Side-chain changes in a minibinder against a GlcG/HbpS family protein

The target was a GlcG/HbpS family heme-binding protein from Pseudomonas aeruginosa: MKSTFARQLNSRRAQAFTLALALSTGASAANDRQPGITSVPRLSAEMAQQAVTAAVLACRKEGWKVTASVVNPDGVLQAALRDDGAGPHTVSFSYRKAYSAASYMVDTLKLDQEVQRTPDIQSLRGADETLILGGGIPIRNGAQLIAAIGVSGTPSATIDDRCAQAGIAAIDSALR

The starting design was a 63-residue minibinder: MFFEVDEEELKEILKAIKEGDPKFTILYLLKEGKDRVEVYFKDKDGLQFVLIRENGKYQIYPV

Predicted structure:
């Protein structure tokens, strides 16, 4: 009889404690939702640096000297690496490709193909900060945009795109 | 630089662009500003470049 009664009392005290925690947690969760404030997940600076390094090295393995840039979801530069002897224009071009990928949330190689097919959107090519040529790729965690990478310096937008993919692949394990 | 061109090559490319030479597969304006113009083109082999005019100078770069 004593052990059964003690078990029931402990269960009621445990339920009361759990209910108090749930009410406290519920109130905190309601207060954490501030309609005037948003949060945007972002790639860390360390991973941005690793991504640009891997992209540059991947292109170097194929015999190309490039610049790679990573921007945050707002298109602000986080990291860049210009390979020894990559053209000076590649700094701007890699950034603008990354910016375009972040802004449109699509690979710039695919966006370039879409713009070519669609006369009504040709003016997008002239927008400031953009460069709608292959080599720009969004970096995602699931469906969430967290950064974008851009690569410039080869005479092939497809090669630039492949180097950008290698940059993302190098940080993939950190995004799981 | 992989894609620096001499003045003769630049004049030939500019002339071809101006005349709409079919040797170039795709030609369109990327950026037009007061001091800078960027023109995308492909050569006959499908290699992709940008012609940049800036401060009176013309240079051709890979993408």

The target site combined helical residues, including His89, Phe93, Arg96, Lys97 and Arg125, with loops carrying Leu131, Leu133 and Gly153 to Ser156. The binder met it with a four-stranded sheet and its C-terminus. All structures and binding outcomes here were computed predictions, and none was measured experimentally. Each mutant was made from, and compared with, the best design so far, called the reference.

The first mutant, Q48E in binder strand 3, gave a predicted gain and became the reference. Glu48 kept the glutamine's hydrogen bonds to the backbone of target Pro155 and Ala157 and added contact with Ser156. A carboxylate may be the better partner for backbone amides near the start of a helix, although binder Leu30 and Lys31 also made new contacts.

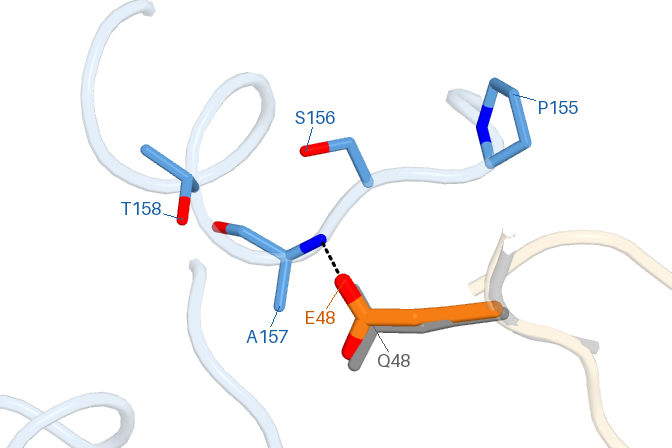
Q48E beside target Pro155, Ser156 and Ala157, with the old side chain gray, the new one orange and target residues blue. Each close-up shows one of several predicted models, with close polar atoms joined by dashes; the text goes by what most predictions agree on, which may be fewer bonds.

Y28H, in strand 1, left predicted binding about level and was not kept. Tyrosine had rested against target Gln116 and Arg125. The smaller histidine lost Gln116 but stayed against Arg125 and hydrogen-bonded to it, perhaps an even trade.

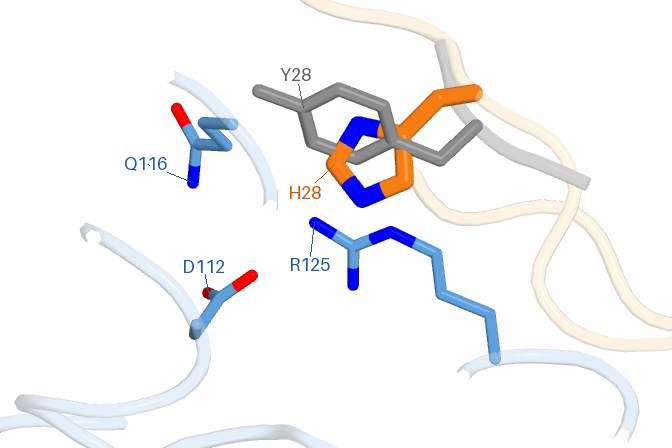
Y28H with target Asp112, Gln116 and Arg125.

Together, F2Q, L30Q and V63Q were predicted to destabilize the complex. In the reference, binder Phe2 touched target Gly87, Leu30 lay against target Leu131 and Leu133, and the terminal Val63 met target Leu133, Ser156 and Ala157. The mutant could not be placed reliably. Making these nonpolar side chains polar probably cost packing, but no single change could be blamed.

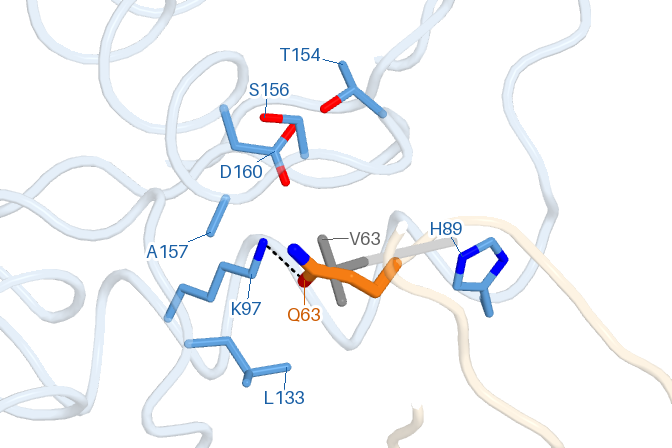
V63Q among target Lys97, Leu133, Thr154 and Ala157.

Pairing Y28F with E32P produced a predicted gain, and both were carried forward. The binder shifted, and Phe28 lay against target Arg125 and Leu133, while binder Glu38 gained contact with target Phe93. Removing the hydroxyl may have suited the ring to its leucine neighbour. Loop position 32 had no lasting target contact before or after, though proline could have helped by stiffening the loop.

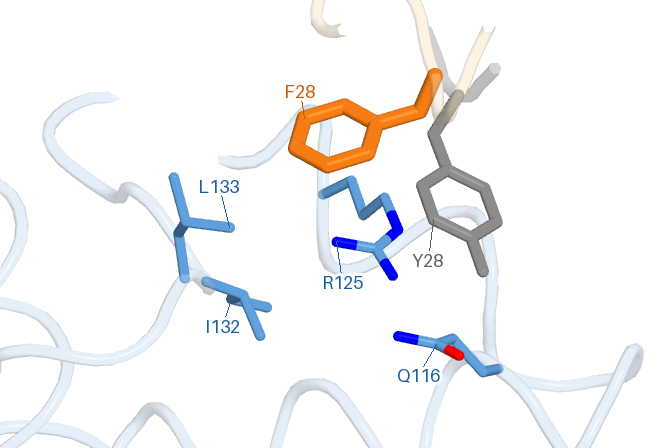
Y28F near target Gln116, Arg125 and Leu133.

E48F with Y61A brought a large predicted loss. No dependable binding arrangement emerged, so only the old contacts offered clues. Phenylalanine could not reproduce the hydrogen bond from the Glu48 side chain to target Ala157, and alanine lacked the strand 4 ring that had covered target Pro88 and His89. Either could have mattered.

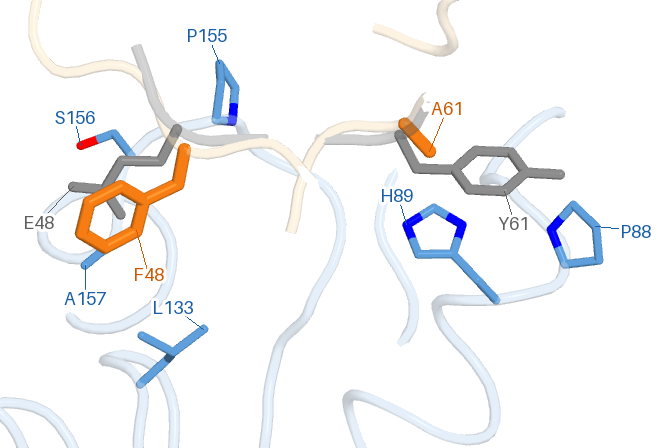
E48F and Y61A with target Pro88, His89, Pro155 and Ala157.

The mutant carrying F28Y and R36K was predicted to destabilize the complex. The binder shifted, and the restored tyrosine kept target Arg125 but lost Leu133. In strand 2, Arg36 had sat near the like-charged target Arg96, whereas Lys36 made no regular contact. Any relief from repulsion was apparently outweighed, possibly by the returning hydroxyl.

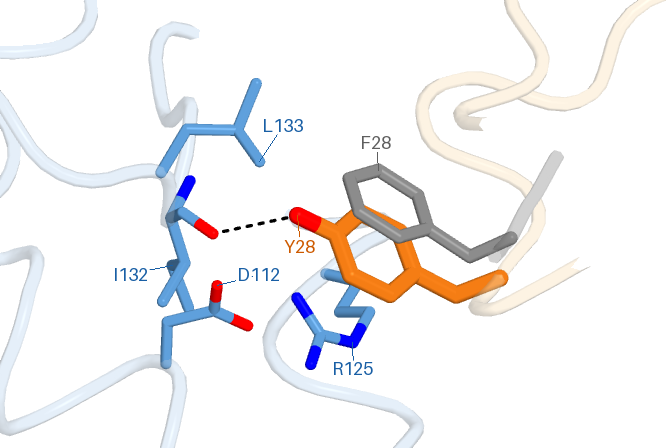
F28Y beside target Arg125, Ile132 and Leu133.

E38Y alone caused a large predicted loss. Glu38, in strand 2, had formed a salt bridge with target Arg96 while leaning on Phe93, and with tyrosine the binder's placement became uncertain. The bulky, neutral ring presumably gave up the charge pairing and may have fitted poorly.

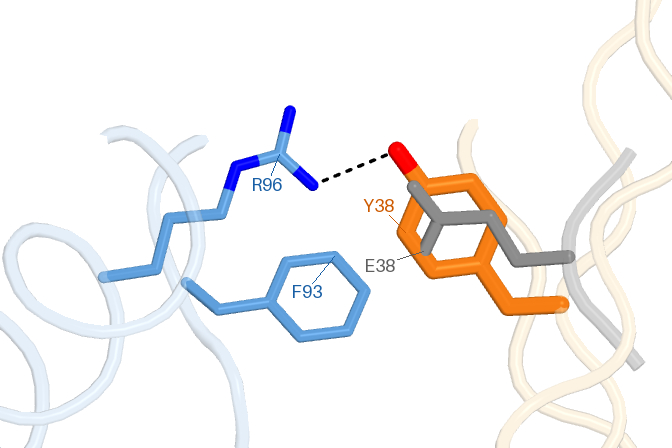
E38Y with target Phe93 and Arg96.

G20M in the helix and L29Y in strand 1 were jointly predicted to stabilize the complex, and this mutant became the reference. Neither position consistently touched the target before or after. Binder Phe2 moved from target Pro155 to Gly126, but the contacts did not clearly explain the gain.

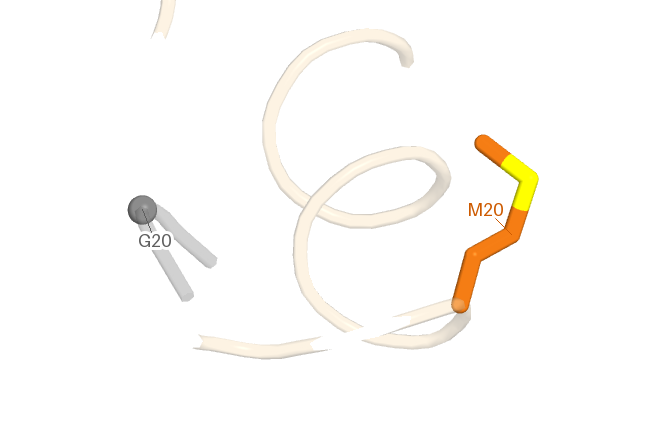
G20M, with the old binder overlaid on the new pose and no target residue close enough to draw.

Combining G33M in a loop with Y58D in strand 4 gave a predicted loss. Both positions stayed off the interface, and binder Phe2 lost its contact with target Gly126. The cost may have lain within the binder, since glycine accommodates tight turns and aspartate generally suits strands poorly.

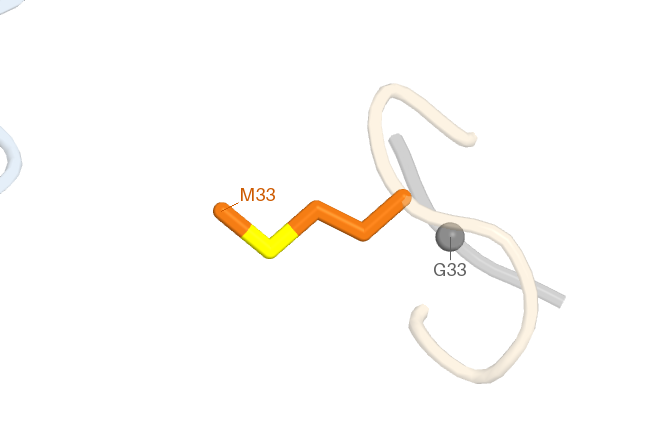
G33M, with no target residue near enough to show.

D21Y, Y40F and F49Y together yielded a predicted gain and entered the reference. In strand 2, Phe40 retained the tyrosine's contacts with target Phe93, Leu131 and Leu133, a greasy patch that may prefer a ring without a hydroxyl. Tyr49 in strand 3 stayed on target Pro155, and loop position 21 remained uninvolved. Elsewhere, binder Phe28 reached target Leu131, Ile52 reached target His89, and Val63 added a backbone hydrogen bond with target Gly153. The credit could not be divided among the changes.

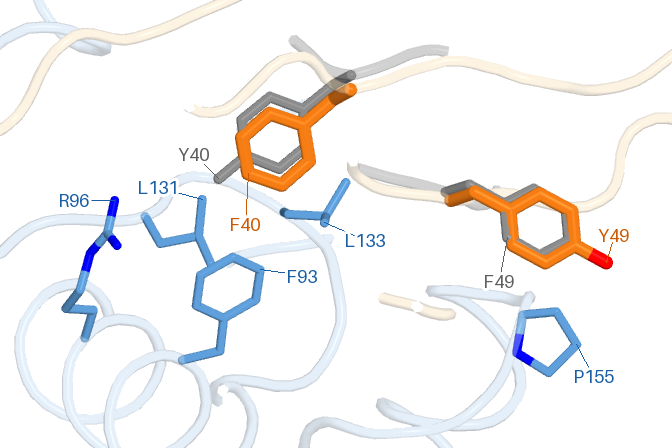
Y40F and F49Y with target Phe93, Leu131, Leu133 and Pro155.

The combination of F2K, G33M and K42Y was predicted to destabilize the complex. Lys2 lost the phenylalanine's faint contact with target Asp128, Met33 settled against target Arg96 and Asp128, and Tyr42 in strand 2 grazed target Gln116. Meanwhile, binder Phe28 exchanged target Arg125 and Leu131 for Leu133, so the added contacts may have displaced more useful ones.

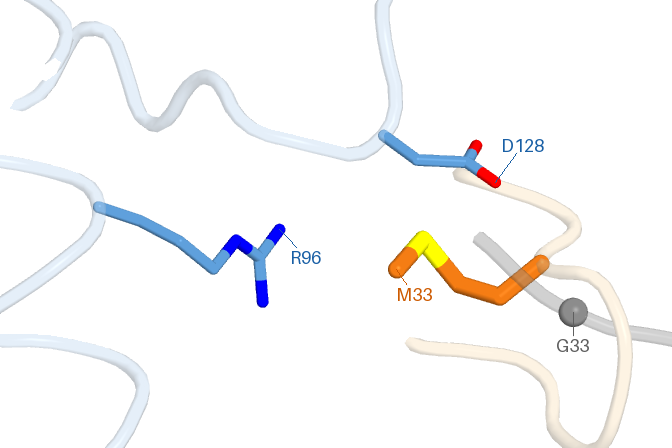
G33M beside target Arg96 and Asp128.

For E38Q with L47F, the predicted loss was large. Gln38 still touched target Phe93, but a neutral hydrogen bond replaced the salt bridge to Arg96. Phe47 in strand 3 kept the leucine's contact with target Pro155 and added Ser156. Taken with E38Y, this suggested a need for negative charge at binder position 38, although L47F may have contributed.

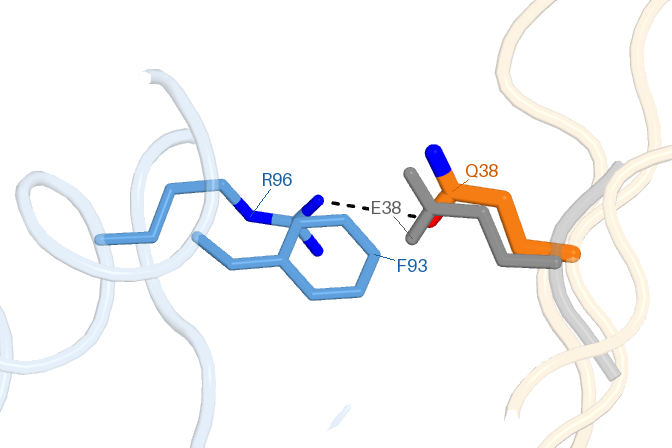
E38Q with target Phe93 and Arg96.

R36H made no appreciable predicted difference, and the reference stood. Histidine removed the close approach of binder Arg36 to target Arg96 without forming a lasting contact of its own. That pairing of like charges therefore seemed to cost little.

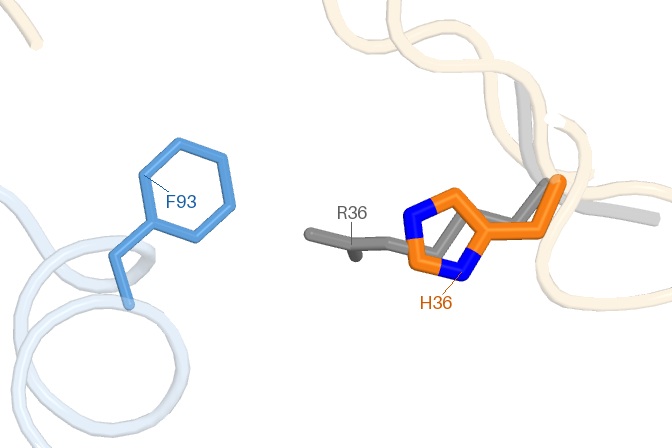
R36H near target Phe93.

On its own, G33M resulted in a predicted loss. Where glycine had made no regular contact, methionine only brushed target Arg96. Binder Phe28 lost target Leu131, Leu30 lost target Arg125, and Met1 lost its hydrogen bond to target Asp128. New hydrogen bonds from binder Lys31 apparently did not compensate.

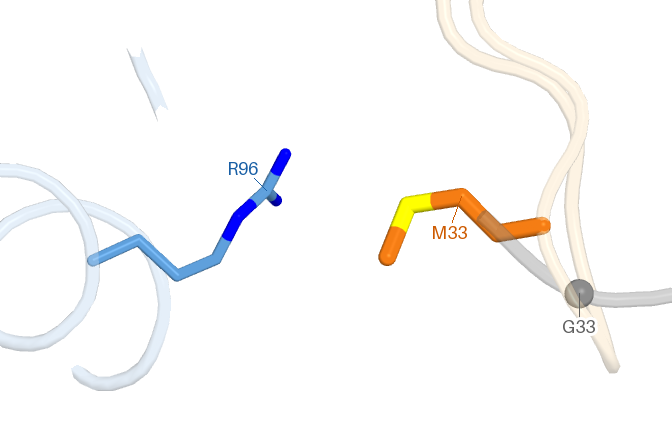
G33M with target Arg96.

E8K in the helix and K57I in strand 4 were predicted to be roughly neutral together and were not retained. Neither the old nor the new side chains engaged the target, consistent with the unchanged outcome.

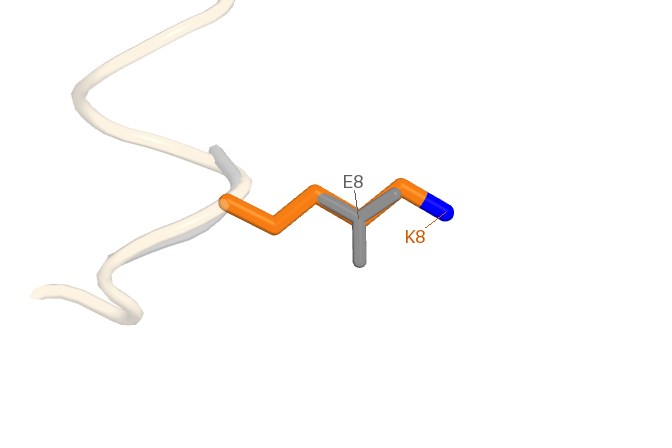
E8K, with no target residue within drawing range.

Pairing F2K with E8K gave neither a predicted gain nor a loss. The light touch of binder Phe2 on target Asp128 disappeared, as did the hydrogen bond from binder Met1, while position 8 stayed out of contact. These N-terminal contacts appeared dispensable, and the reference was unchanged.

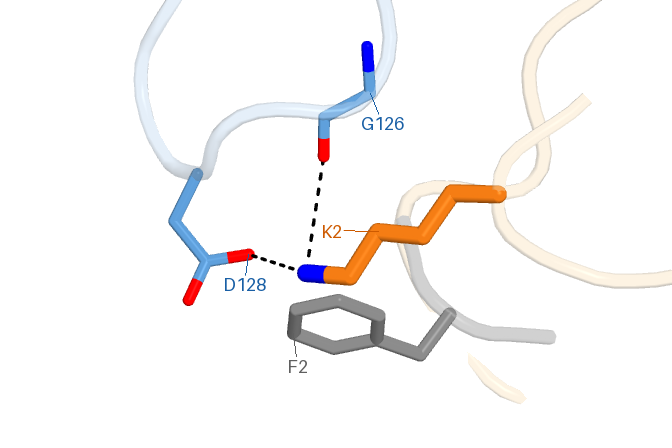
F2K near target Gly126 and Asp128, with the old binder overlaid on the new pose.

With K11E, the predicted stability of the complex stayed about the same, so the reference remained. This charge reversal fell in the binder helix, where neither side chain held a target contact.

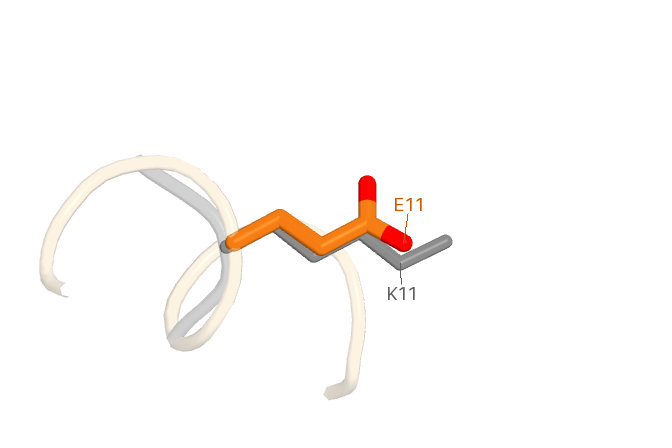
K11E, with no target residue close enough to appear.

F28Y and F40H together were predicted to destabilize the complex greatly. Tyr28 kept target Arg125 but lost Leu131, and His40 kept target Phe93 but lost both Leu131 and Leu133. The more polar rings had both withdrawn from the target's leucines, suggesting that nonpolar cover there mattered.

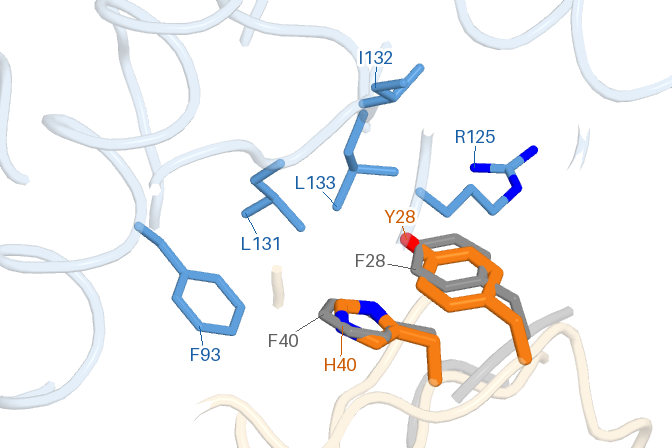
F28Y and F40H with target Phe93, Arg125, Leu131 and Leu133.

F2K with G33M left predicted binding essentially unchanged and was not adopted. Lys2 skimmed target Asp128 as phenylalanine had, and Met33, like glycine, found no lasting partner. Methionine at 33 was thus not always costly, though the contacts did not reveal why it was tolerated here.

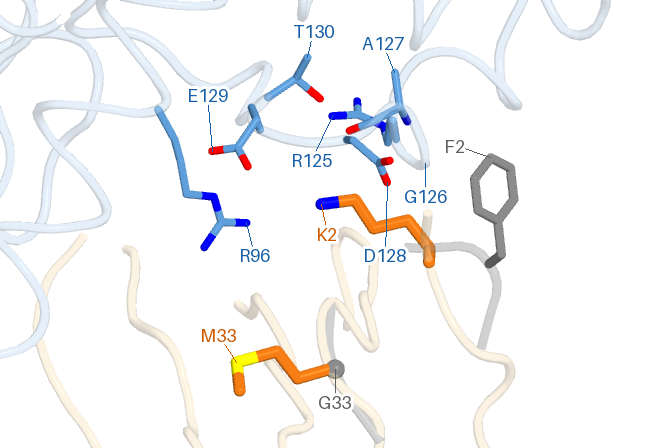
F2K and G33M with target Arg96 and the stretch from Arg125 to Thr130.

The best design overall was the reference established by D21Y, Y40F and F49Y, which also carried G20M, Y28F, L29Y, E32P and Q48E. It showed a large predicted gain over the start, and its interface was modelled with confidence.

Its sequence was: MFFEVDEEELKEILKAIKEMYPKFTILFYLKPGKDRVEVFFKDKDGLEYVLIRENGKYQIYPV

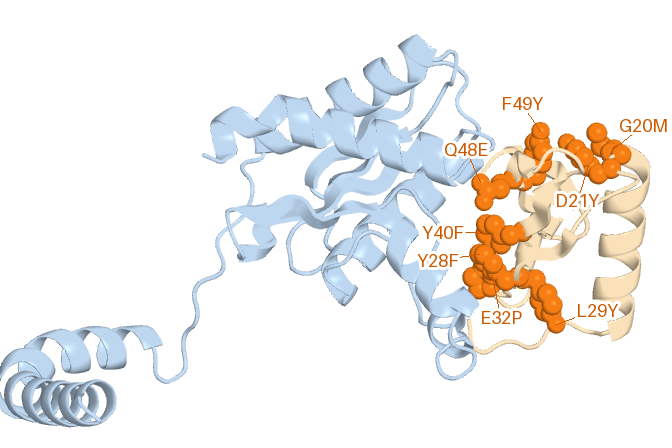
The final complex, with the target pale blue, the binder pale orange and side chains that differ from the start as orange spheres.

Against this target, the predictions favored a nonpolar sheet face flanked by acidic side chains. Phenylalanines at binder positions 28 and 40 covered target Arg125, Phe93, Leu131 and Leu133, supported by binder Leu30, Val50 and Ile52. Glutamate was favored at 38, to pair with target Arg96, and at 48, to hydrogen-bond to the backbone of target Ala157. Binder Leu47, an aromatic ring at 49 and Pro62 surrounded target Pro155, while binder Tyr61 covered target Pro88 and His89. The terminal Val63 touched target Leu133 and used its backbone to bond with target Lys97 and Ser152 to Thr154.

The predictions disfavored replacing Glu38, as well as combinations that made the rings at 28 and 40 more polar, put glutamine at 2, 30 and 63, or removed Glu48 and Tyr61. Glycine was the safer choice at binder position 33, whereas the charge reversals tried on the binder helix made little predicted difference.